User: The target is an acylphosphatase from Alphaproteobacteria.

Target sequence: MEDALALHLLIHGRVQGVGYRAWFAEEAQARGLAGFVRNRREGTVEAVVAGPEAEVEALAEACLAGPRAAAVTKVERGAVEGEVPHGSGFRVLSTV

Starting binder sequence: SDGFTARELRRTLRYQLGDIRSTIVLGDPGDPYDRARLRREVANFRDTRALYRRVAAEEAAAAQ

The predicted pose of the binder on its target:
Amino acid sequence: MEDALALHLLIHGRVQGVGYRAWFAEEAQARGLAGFVRNRREGTVEAVVAGPEAEVEALAEACLAGPRAAAVTKVERGAVEGEVPHGSGFRVLSTV
Amino acid sequence: SDGFTARELRRTLRYQLGDIRSTIVLGDPGDPYDRARLRREVANFRDTRALYRRVAAEEAAAAQ
Repeated sequence: MEDALALHLLIHGRVQGVGYRAWFAEEAQARGLAGFVRNRREGTVEAVVAGPEAEVEALAEACLAGPRAAAVTKVERGAVEGEVPHGSGFRVLSTV
Repeated sequence: SDGFTARELRRTLRYQLGDIRSTIVLGDPGDPYDRARLRREVANFRDTRALYRRVAAEEAAAAQ
């Protein structure tokens, strides 16, 4: 039984309009992770990912690069506020 | 150099289309903010497509 982890990620840089949300969702789904990704109006991408610790950590690391067209300058990692997603799949949410 | 291959640009176009689809499906077409976002995403897609076409042509020429 592997340990579970949930992370809140706030991704800065040239990260909107470059396919970042679609890339993130594809990566999360391939790893079996639950959560969401969305654009924020201030220009960041926000994500919550939950699942096996090794897979969550791998995706958090991959976010530093992102898709080829992205230019990530910072990834802020934090604790998840509120209910932690479990086995409910991964979704793209509307911009906030 | 820029280092983009035609294959990488094709993948980028696929991801950009996914983002455009999400903006259309999740957005409100009557909201000026969502319309402006969609316009920007489409513009970025068109720029990537133009680059893809140029790089693909260069790769095809180099293979001759």

Expert: All structures and outcomes here are computed, with nothing measured in a lab.

User: The binder's Glu41, in helix 2, forms a salt bridge with the target's Arg21. Is mutating glutamate 41 to glutamine likely to gain or lose affinity?

Expert: It is likely to lose a great deal, and the mutation is dropped. The variant has no reliably predicted binding arrangement. Glutamine is similar in size but neutral, which suggests that a negative charge beside Arg21 matters.

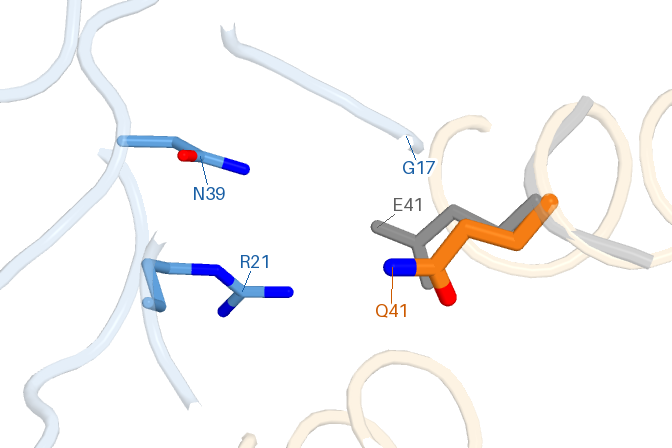
Glutamate 41 to glutamine near the target's Gly17, Arg21 and Asn39, with the old side chain gray, the new one orange and target residues blue. Throughout, dashed lines are the polar contacts of just the one model drawn; only those that persist from model to model count as bonds in the text.

User: Also in helix 2, the binder's Asn44 hydrogen-bonds to the backbone of the target's Gly17. Is asparagine 44 to isoleucine a gain or a loss for binding?

Expert: A predicted gain, making this the best design so far. Ile44 gives up the hydrogen bond and rests against Gly17. Glycine leaves its backbone exposed, and covering that surface with a nonpolar side chain may be worth more than a hydrogen bond that competes with water.

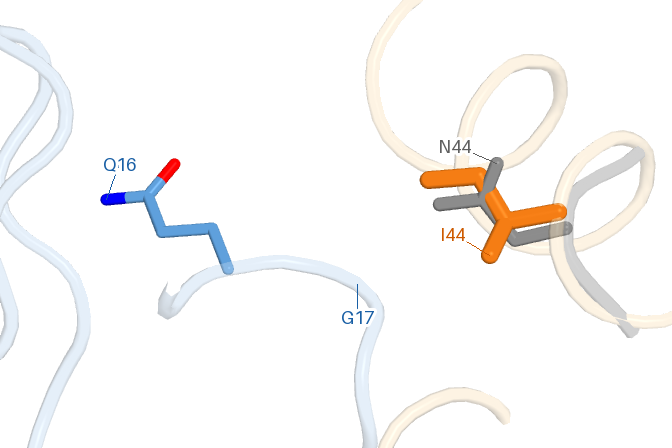
Asparagine 44 to isoleucine beside the target's Gln16 and Gly17.

User: The binder's Asp19, in helix 1, hydrogen-bonds to the target's backbone from Gly19 through Ala22 and forms a salt bridge with Arg21. Is binding impaired by aspartate 19 to tyrosine?

Expert: Yes, severely in the prediction, so Asp19 stays. No convincing complex emerges. Aspartate sits where a target loop turns into a helix, a place where exposed backbone NH groups welcome a negative charge. A bulky, neutral ring probably cannot fill that role.

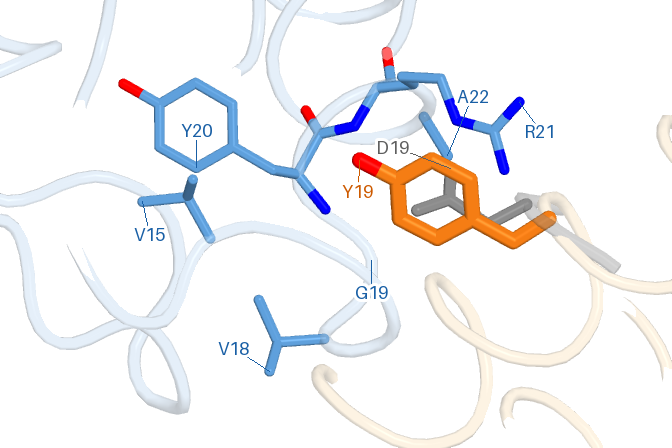
Aspartate 19 to tyrosine, laid onto the earlier design's pose, near the target's Val18 through Ala22.

User: The binder's Leu26, in helix 1, lies against the target's Val92, Leu93 and Ser94. Should leucine 26 to phenylalanine raise or lower affinity?

Expert: It is expected to lower it sharply, and leucine remains. The binder's placement becomes uncertain, so there are no new contacts to interpret. Phenylalanine is also hydrophobic, but its rigid ring may be too large for this patch.

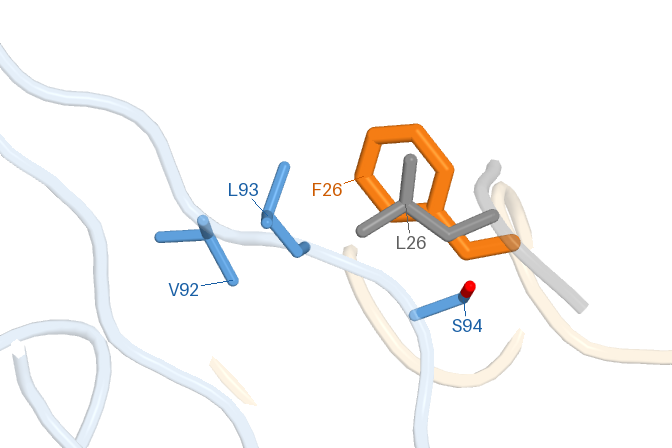
Leucine 26 to phenylalanine beside the target's Val92, Leu93 and Ser94.

User: Back at the binder's Asp19, with its hold on the target's backbone and Arg21, is aspartate 19 to glycine a gain or a loss?

Expert: Seemingly a large loss, with no dependable complex predicted, so it is set aside. Glycine cannot crowd anything, which suggests that simply losing the carboxylate is costly. Its flexibility may also weaken helix 1.

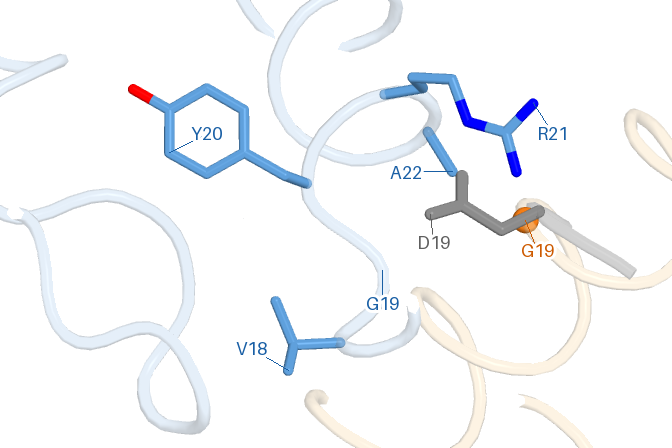
Aspartate 19 to glycine near the target's Val18 through Ala22.

User: Does aspartate 19 to glutamate, at that same site beside the target's backbone and Arg21, impair binding?

Expert: Yes, predicted binding is far weaker, and Asp19 is retained. Again the binder finds no well-defined position. The charge is unchanged, so the extra methylene group probably carries the carboxylate out of register with the backbone. The site appears to need both aspartate's charge and its short reach.

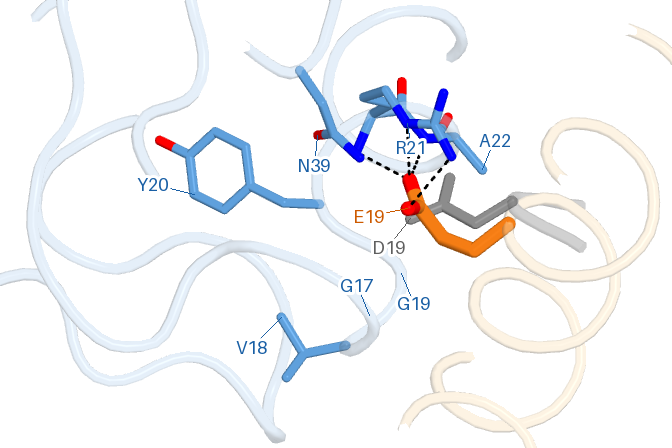
Aspartate 19 to glutamate near the target's Gly17 through Ala22 and Asn39.

User: The binder's Tyr15, in helix 1, touches the target's Gly19, Ala22, Trp23 and Glu26, and hydrogen-bonds to that glutamate. Is tyrosine 15 to phenylalanine likely to gain or lose affinity?

Expert: Likely neither; predicted affinity holds, and the best design so far keeps tyrosine. Phe15 touches the same residues without the hydrogen bond. The ring's fit against the target helix therefore seems to matter more than the hydroxyl.

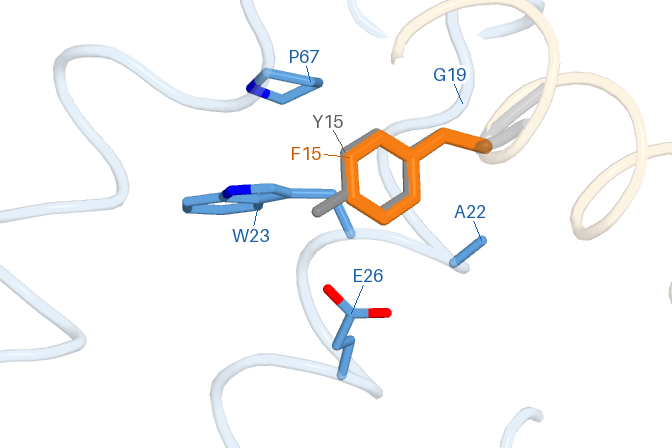
Tyrosine 15 to phenylalanine beside the target's Gly19, Ala22, Trp23 and Glu26.

User: The binder's Leu26 still meets the target's Val92, Leu93 and Ser94. Does leucine 26 to isoleucine count as a gain or a loss?

Expert: A predicted loss, so it is not kept. Ile26 reaches the same residues, and the contacts alone do not explain the drop. Its different shape may simply fit less comfortably.

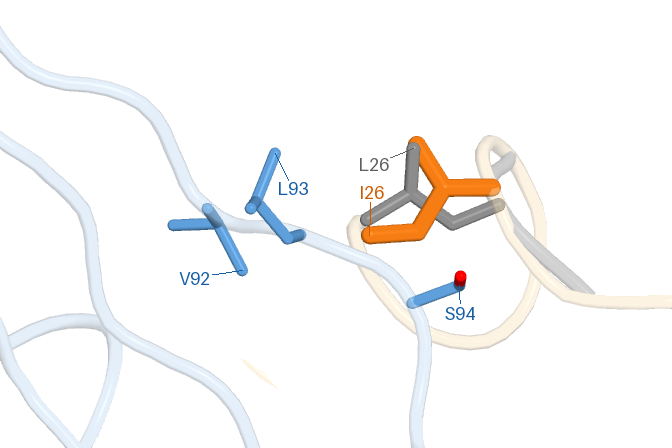
Leucine 26 to isoleucine against the target's Val92, Leu93 and Ser94.

User: The binder's Ser22, in helix 1, only grazes the target's Arg21 and Val92. Is binding impaired by serine 22 to threonine?

Expert: Yes, in the prediction, and serine stays. Thr22 makes fuller contact with Arg21 and Val92, but the binder's Leu26 loses touch with Val92. The added methyl group may displace its neighbor, so more contact at one position need not improve the whole interface.

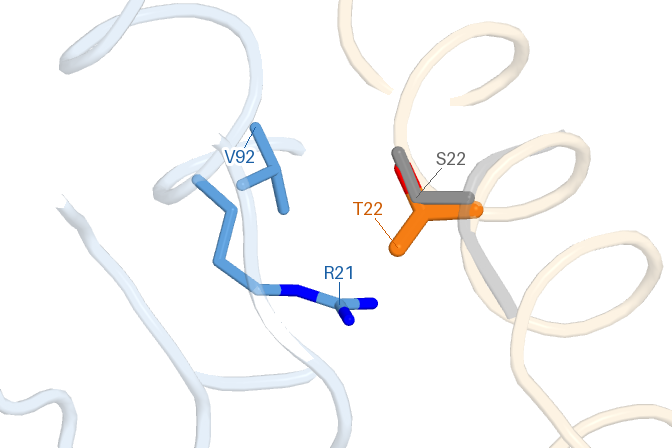
Serine 22 to threonine beside the target's Arg21 and Val92.

User: At the binder's Leu26, facing the target's Val92 through Ser94, would leucine 26 to valine gain or lose affinity?

Expert: Probably neither; computed affinity is about level, and leucine remains. Val26 keeps Leu93 and Ser94 but no longer reaches Val92, which the binder's Ser22 now contacts, perhaps compensating. Valine branches near the backbone just as isoleucine does, so that branching alone cannot account for isoleucine's result.

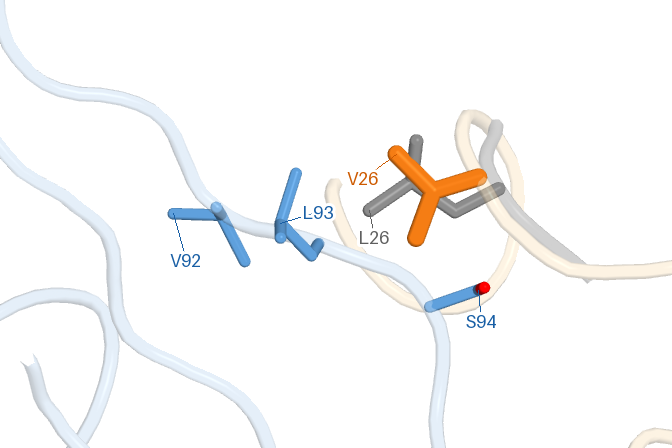
Leucine 26 to valine near the target's Val92, Leu93 and Ser94.

User: The binder's Tyr33, in helix 2, leans on the target's Arg41 and Thr95. Is tyrosine 33 to aspartate a gain or a loss?

Expert: Seemingly a gain, and this variant, with Ile44 and Asp33, becomes the best design so far. Asp33 forms a salt bridge with Arg41, while the binder's Asp31 loses its own. The binder's Arg37 also ends up close to Arg41, positive against positive. Extra negative charge plausibly helps in these surroundings.

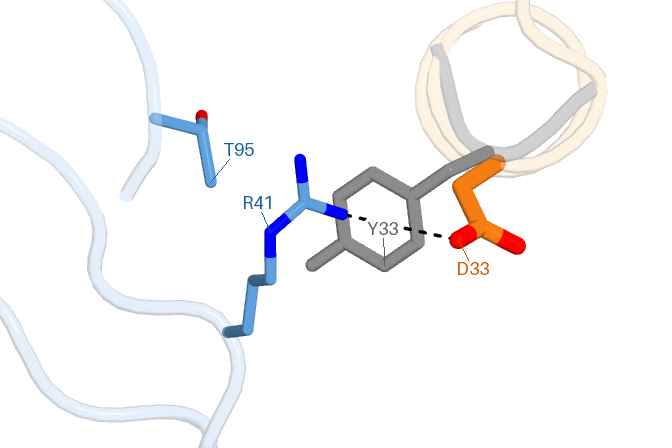
Tyrosine 33 to aspartate near the target's Arg41 and Thr95.

User: That Arg37, in the binder's helix 2, touches the target's Thr95 as well as sitting near Arg41. Does arginine 37 to glutamate impair binding?

Expert: Not at all; predicted binding is greatly enhanced, and Glu37 joins the best design so far. It hydrogen-bonds to the target's Asn39 and Thr95 while still resting on Thr95. The binder's Asp31 and Asp34 now form salt bridges with Arg41, and its Gln16 gains a hydrogen bond to the backbone of the target's Gly17. Reversing the charge probably removes repulsion and lets this acidic stretch settle around Arg41.

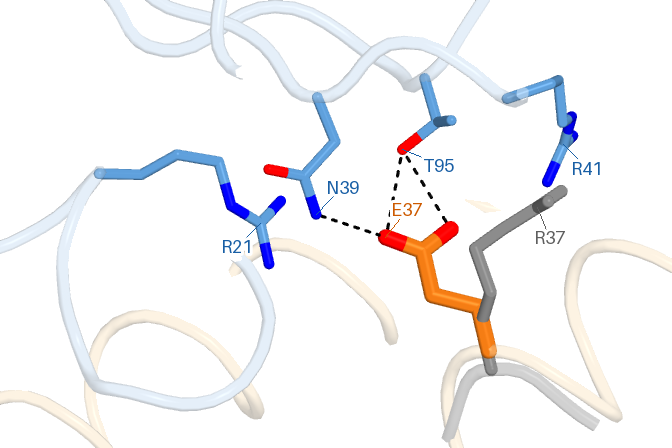
Arginine 37 to glutamate among the target's Arg21, Asn39, Arg41 and Thr95.

User: The binder's Glu8, in helix 1, lies along the target's Arg68 and forms a salt bridge with it. Is glutamate 8 to arginine likely to gain or lose affinity?

Expert: Likely to lose it, so Glu8 stays. Arg8 still touches Arg68, but like charges now face each other. The binder also loses its Phe4 contact with Arg68, its Gln16 hydrogen bond to Gly17 and its Asp31 salt bridge with Arg41. Local repulsion may be shifting the wider interface.

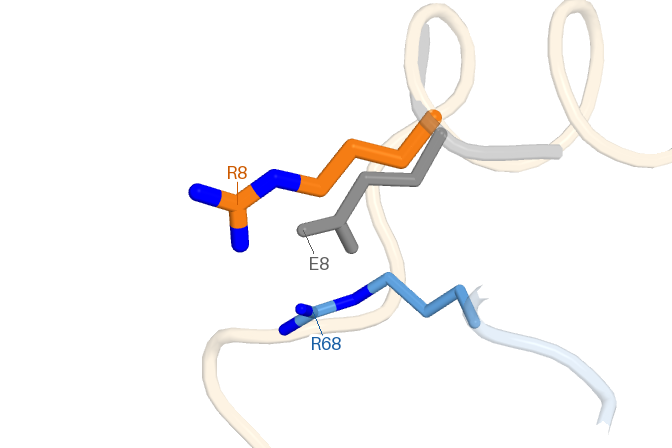
Glutamate 8 to arginine beside the target's Arg68.

User: With Glu37 present, the binder's Asp33 touches the target's Arg41 without a salt bridge. Is reverting aspartate 33 to tyrosine a gain or a loss?

Expert: Seemingly neither; the prediction is a wash, and Asp33 is kept. Tyr33 rests on Arg41 and hydrogen-bonds to its backbone, while the binder's Asp34 loses its salt bridge there. Aspartate's earlier advantage apparently depends on context: once position 37 is acidic, another negative charge may add little.

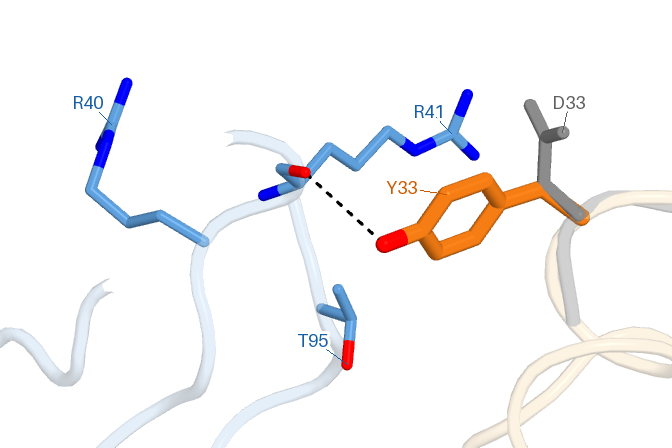
Aspartate 33 to tyrosine near the target's Arg40, Arg41 and Thr95.

User: The binder's Arg14, in helix 1, forms a salt bridge with the target's Glu26. Is binding impaired by arginine 14 to lysine?

Expert: No, it is predicted to be preserved, though with no improvement arginine stays. Lys14 keeps the salt bridge, suggesting that either positive side chain serves. The binder's Asp31 loses its bridge to the target's Arg41 at no evident cost.

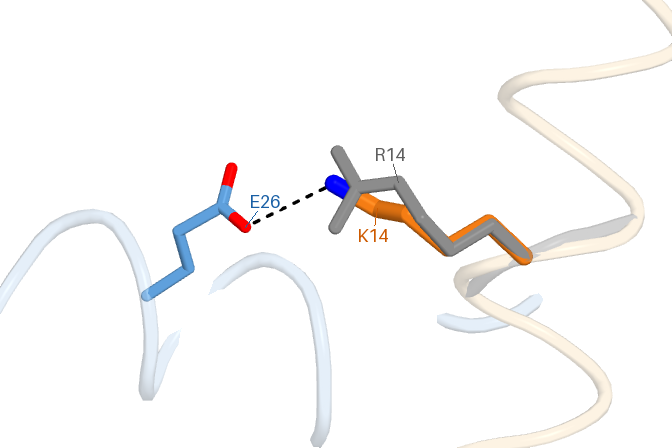
Arginine 14 to lysine beside the target's Glu26.

User: The binder's Gln16, in helix 1, hydrogen-bonds to the backbone of the target's Gly17 and touches Val18. Should glutamine 16 to histidine raise or lower affinity?

Expert: It is expected to lower it, so glutamine remains. His16 keeps the Val18 contact but loses the hydrogen bond. The stiffer ring probably cannot aim a donor at the backbone as the flexible amide does.

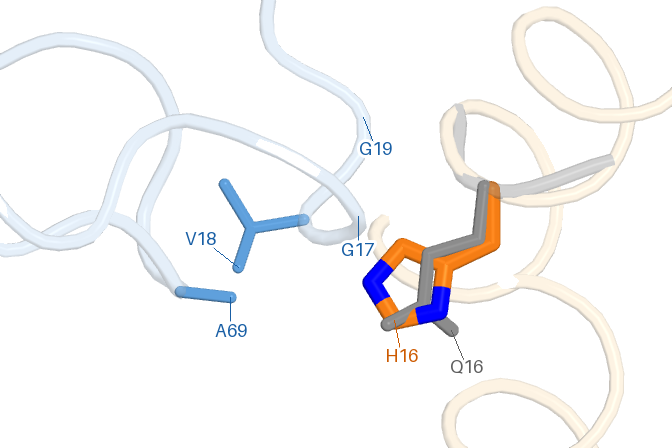
Glutamine 16 to histidine near the target's Gly17, Val18, Gly19 and Ala69.

User: Which design is best overall?

Expert: It combines asparagine 44 to isoleucine, tyrosine 33 to aspartate and arginine 37 to glutamate. Its interface is confidently modelled, and its predicted binding is far better than the starting design's.

Final binder sequence: SDGFTARELRRTLRYQLGDIRSTIVLGDPGDPDDRAELRREVAIFRDTRALYRRVAAEEAAAAQ

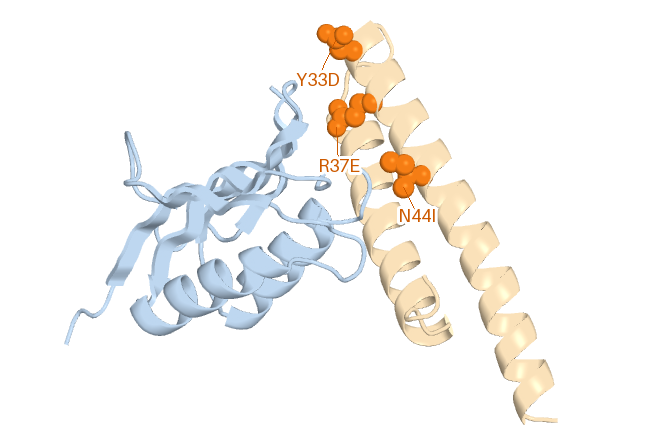
The whole final complex, with the target pale blue, the binder pale orange and side chains that differ from the start as orange spheres.

User: What does this target want from a binder?

Expert: The predictions favor an aspartate at binder position 19, nestled against the target's backbone from Gly19 to Ala22 and paired with Arg21. They also favor acids facing the target's arginines: Glu41 by Arg21, Glu8 by Arg68, and Glu37 bonding to Asn39 and Thr95 near Arg41. With Glu37 present, position 33 accepts aspartate or tyrosine. Opposite the target's Glu26, position 14 takes arginine or lysine.

Elsewhere they favor close fit: an aromatic ring at binder position 15 against the target helix, isoleucine at 44 and glutamine at 16 by the target's Gly17, and a small serine at 22 with leucine or valine at 26 along the target's Val92 through Ser94.

They disfavor replacing the binder's Asp19, even with glutamate, neutralizing its Glu41, or putting positive charge near the target's Arg41 or Arg68. Histidine at binder position 16, threonine at 22, and isoleucine or especially phenylalanine at 26 are also predicted to weaken binding.